# Designing a minibinder for S100 calcium binding protein P

The target is S100 calcium binding protein P from the squirrel family, Sciuridae.

Target sequence: MTELETAMGLIIDVFARYSGGEGSRQTLTKAELKQLMEKELPGFLQSGRDKDAVGRLLKDLDANGDAEVDFSEFIVFVAALTSACHKYFAQTASK

Starting minibinder: SPSSSKKKFMVLILSEYAEILARMLEAKYPGNPEAEEIIRELRKASSKEELRKAIEKGIKKGLLSPKYKILFVMLEYLAQ

Every structure and binding outcome here comes from prediction, with nothing measured experimentally.

## Along the binder's helix 4

Problem: What does V73I do in helix 4?

Solution: Predicted binding is much stronger. Valine touches only target L61, while isoleucine also reaches L57 and D60, so its extra carbon probably fills spare room. Binder K69 gains a hydrogen bond to target N64. This candidate becomes the running best.

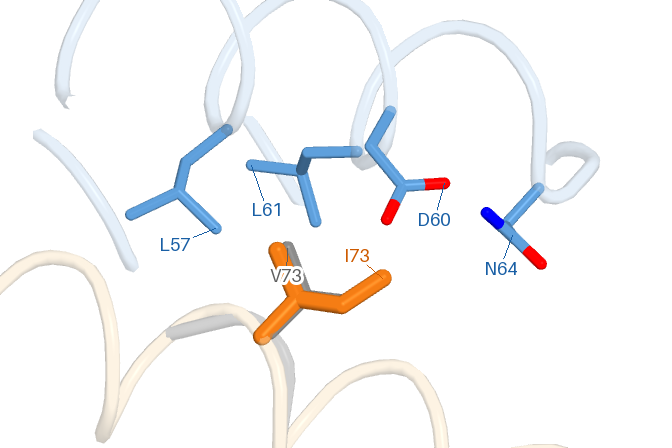
V73I beside target L57, D60, L61 and N64, with the old side chain gray, the new one orange and target residues blue. Dashes in these pictures mark polar contacts in a single prediction; some don't hold up in repeat predictions, and the text doesn't count them.

Problem: How does I70L fare?

Solution: Predicted affinity decreases. Leucine keeps target K30 and A67 and adds V69, but binder K69 loses its hydrogen bond to target N64. Moving the side chain's branch may disturb the local fit.

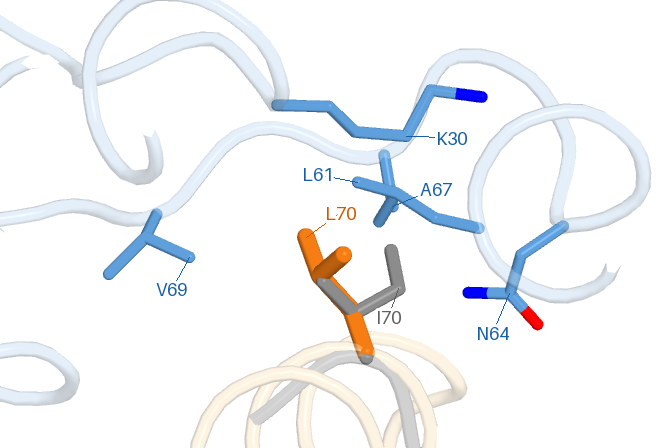
I70L with target K30, L61, N64, A67 and V69.

Problem: What follows from the charge reversal K67D?

Solution: The modelled interface improves greatly, and K67D joins the running best. The contacts explain this poorly, since a salt bridge to target E73 gives way to like charges close together. New contacts may compensate: aspartate touches target V69, binder S65 hydrogen-bonds to target E73, and binder I20 meets target V76.

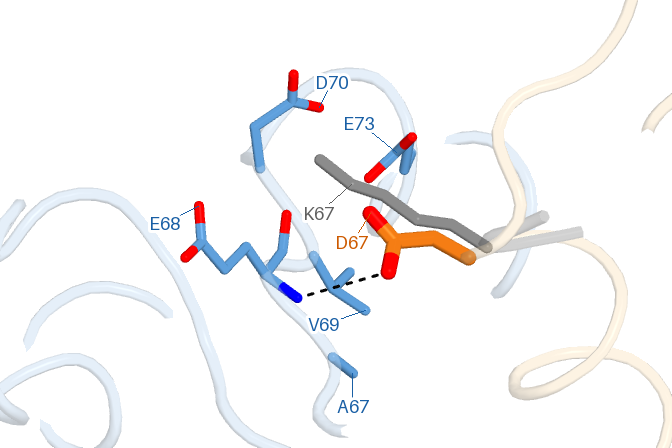
K67D with target A67, E68, V69, D70 and E73.

Problem: What about S5A, in helix 1, together with I70L?

Solution: Predicted binding is far weaker. Serine and alanine both merely graze target Y88. Leucine trades target L61 and N64 for V69, and binder K69 lets go of target N64. Blame cannot be cleanly divided.

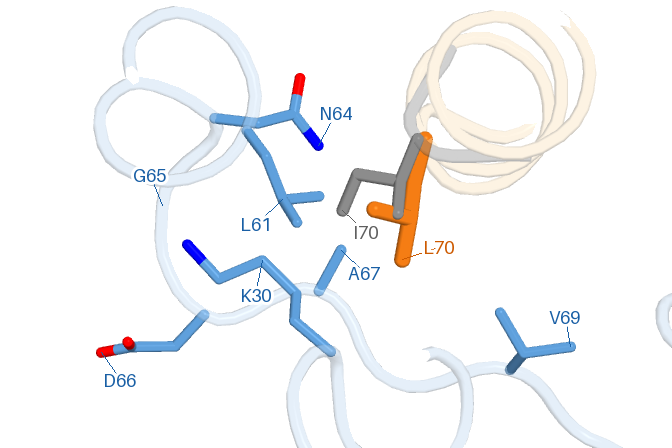
I70L with target K30, L61, N64, A67 and V69.

Problem: Does K69R make a difference?

Solution: It is predicted to be harmless, with no clear gain, so lysine stays. Both long, positive side chains rest against target N64 and hydrogen-bond to it.

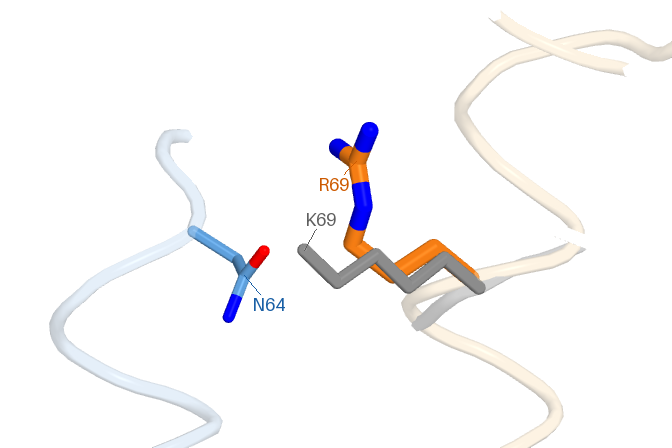
K69R beside target N64.

Problem: What does I70L do alone, now that K67D is in place?

Solution: Predicted affinity is lower. Leucine holds target K30 and A67 but loses L61 and N64. Isoleucine, branched closer to the backbone, seems the better shape here.

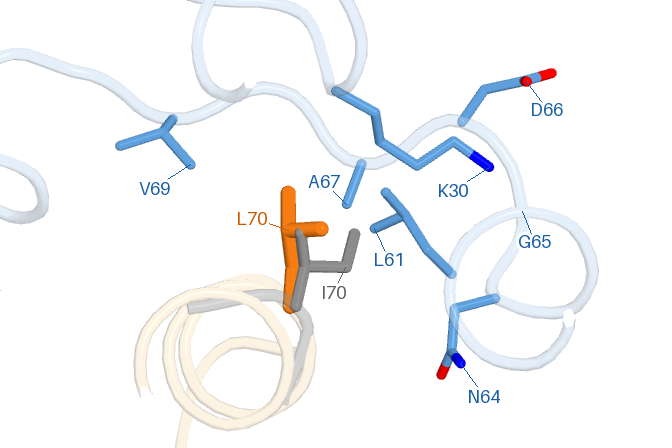
I70L among target K30, L61, N64, A67 and V69.

## The hydrophobic face and its edges

Problem: What happens with L78W, near the end of helix 4?

Solution: The modelled interface deteriorates. Leucine nestles among target M37, L41, F44, L45, F77 and L81. Tryptophan adds a hydrogen bond to the L41 backbone but loses F44, L45 and F77, suggesting that its rigid rings fit this pocket poorly.

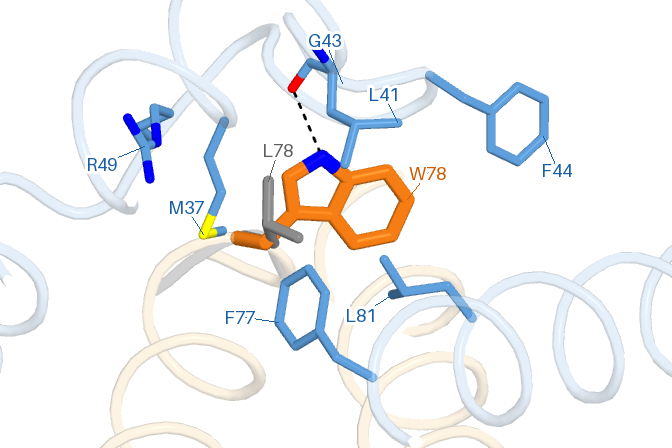
L78W with target M37, L41, F44, F77 and L81.

Problem: How does L21E play out in helix 1?

Solution: It is predicted to be very harmful, leaving no reliable binding pose. Leucine only brushes target V76, so interface contacts do not explain this. A charge here might upset the binder's own packing.

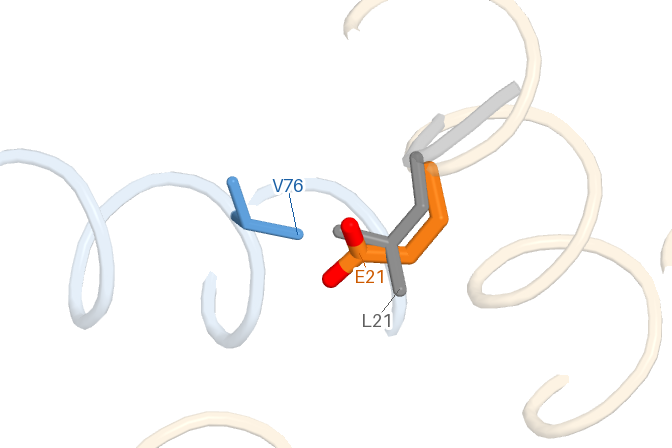
L21E near target V76.

Problem: What comes of pairing F9L in helix 1 with L71D in helix 4?

Solution: Predicted affinity falls sharply, and the binder's placement becomes uncertain. In the running best, F9 lies against target F44, A84, C85 and Y88, and L71 against target V69, E73 and F77. Aspartate beside nonpolar groups and an acid is a plausible problem, but neither substitution is tested alone.

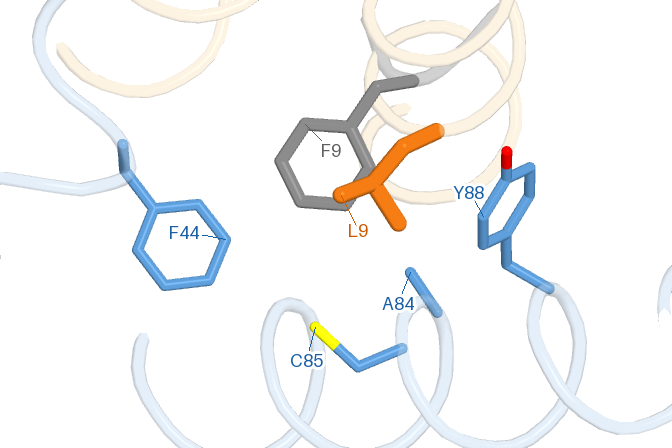
F9L with target F44, A84, C85 and Y88.

Problem: Where does I73Q lead?

Solution: Predicted binding is much weaker. Glutamine keeps target L61 and hydrogen-bonds to N64, but stops packing against D60. Binder K69 loses target N64, and binder R52 loses its salt bridge to target D60. Alongside the valine result, this suggests the site favors isoleucine's nonpolar bulk.

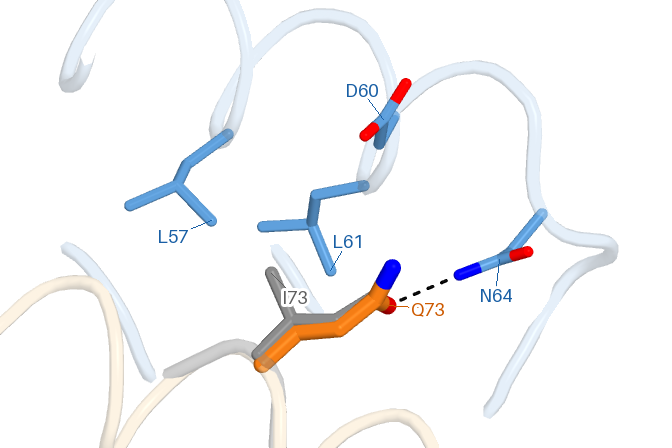
I73Q with target L57, D60, L61 and N64.

Problem: What is the effect of L78R?

Solution: The modelled interface deteriorates badly, and no convincing pose emerges. Arginine would bring a charge into leucine's greasy pocket around target M37, L41 and L81, where burying it is probably costly.

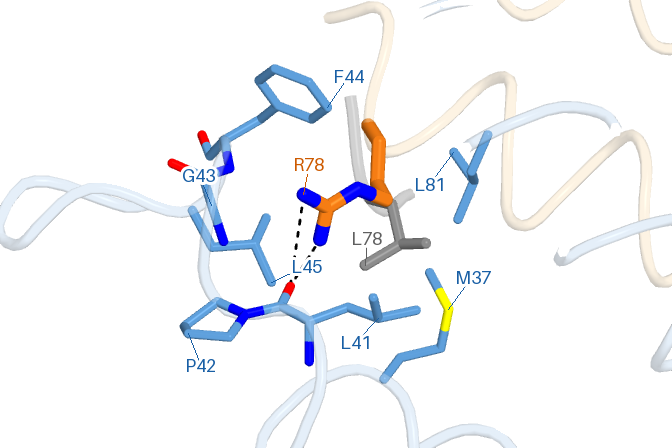
L78R with target M37, L41, F44, L45 and L81.

Problem: How do R52Q, in helix 3, and I70L fare together?

Solution: Predicted affinity is far lower. Glutamine gives up the salt bridge to target D60, and leucine loses target N64. Hydrogen bonds from binder D67 and K69 also disappear. I70L is unfavorable alone, and R52Q may add to the cost.

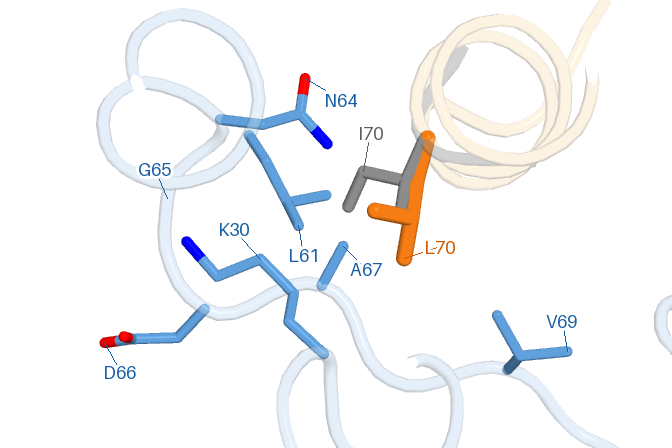
I70L beside target K30, L61, N64, A67 and V69.

## Across helices 1 and 4

Problem: What results from I20V with D67Y?

Solution: The pair is predicted to be very harmful, and the complex cannot be modelled with confidence. Valine may trim isoleucine's packing against target V76, A79 and A80, while tyrosine may crowd the spot where aspartate hydrogen-bonds to the target E68 backbone. Either could be responsible.

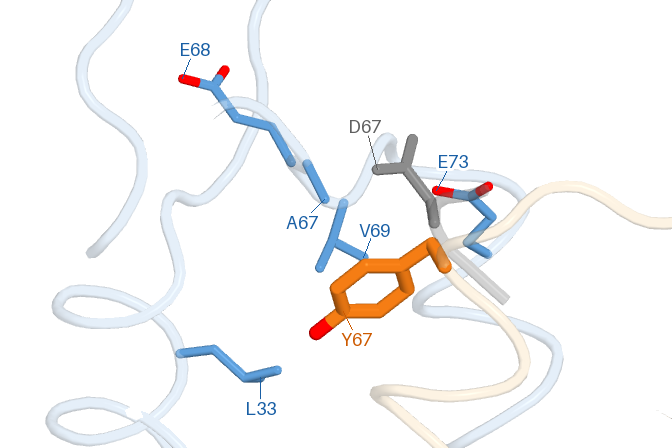
D67Y with target L33, A67, E68, V69 and E73.

Problem: And F9M with E76Q?

Solution: Predicted affinity increases, and both enter the running best. Methionine keeps target A84, C85 and Y88 but loses F44. Glutamine still touches target L57 while removing a negative charge near target D60, and binder S5 gains a hydrogen bond to target Y88. Reduced repulsion may help, though credit belongs to the pair.

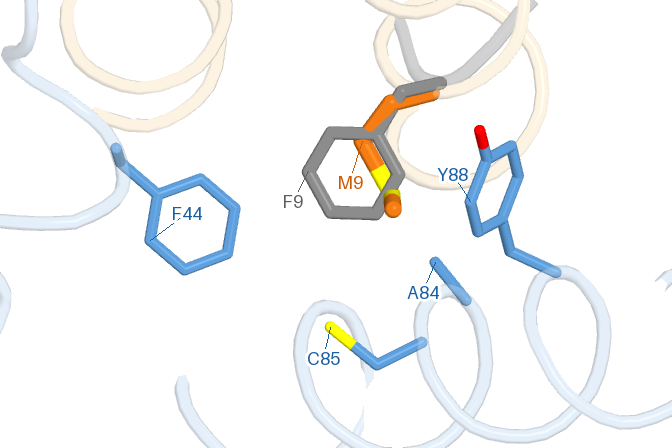
F9M with target F44, A84, C85 and Y88.

Problem: What do L75D and L78F do in helix 4?

Solution: Predicted binding is far weaker, with no dependable pose. Aspartate replaces a leucine lying against target F77 and L81, probably burying a charge. Phenylalanine may also fit the neighboring pocket poorly, but the effects cannot be separated.

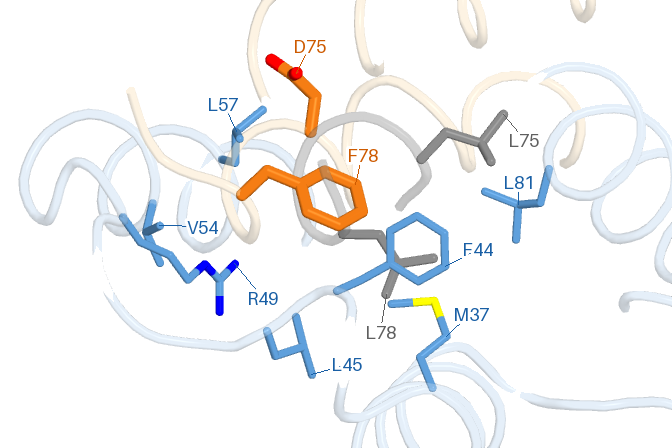
L75D and L78F, overlaid on the earlier design's pose, with target M37, F44, L45, V54, L57 and L81.

Problem: How does Y68S turn out?

Solution: The modelled interface deteriorates. Tyrosine covers target E73 and V76, whereas serine, apparently too short, makes no lasting contact. Binder L71 picks up target V76, but binder I20 loses it, and binder D67 loses its hydrogen bond to target E68.

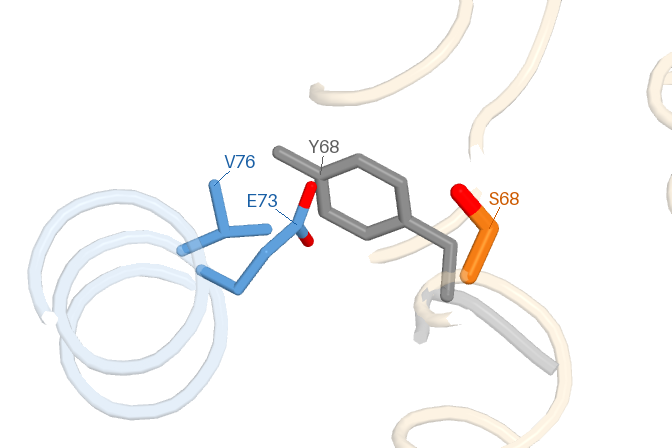
Y68S with target E73 and V76.

## The whole interface

The best design overall carries V73I, K67D, F9M and E76Q. Its interface is confidently modelled, and predicted binding is far stronger than at the start.

Final minibinder: SPSSSKKKMMVLILSEYAEILARMLEAKYPGNPEAEEIIRELRKASSKEELRKAIEKGIKKGLLSPDYKILFIMLQYLAQ

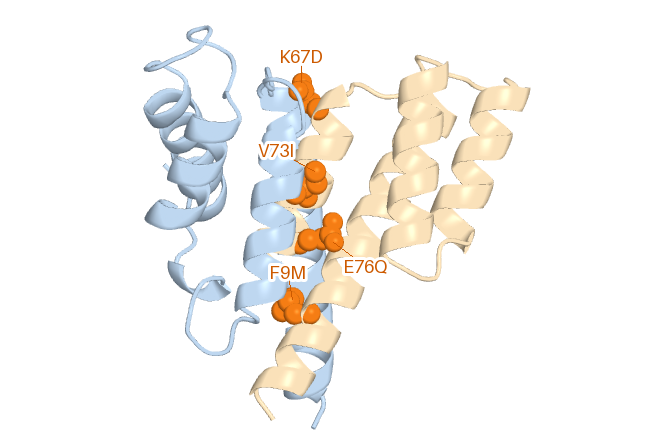
The final complex, with the target pale blue, the binder pale orange and side chains that differ from the start as orange spheres.

The predictions favor a hydrophobic face spanning two binder helices. In helix 4, they prefer isoleucine at 70 and 73, flanking target L61, leucine at 78 in the pocket around target M37 and L81, and tyrosine at 68 over target V76. Binder L71, M74, L75 and Y77 extend this face, as do M9, L12, I13, Y17 and I20 along the target's V76 to Y88 stretch, though none was varied alone.

Around the rim, they favor aspartate over lysine at binder position 67 and accept lysine or arginine at 69. The best model also pairs binder R52 with target D60 and keeps neutral Q76 nearby.

They argue against leucine at 70, glutamine at 73, serine at 68, tryptophan at 78, and the charges tried at 21 and 78. Aspartate at 71 or 75 also looks risky, although each appeared only alongside another substitution.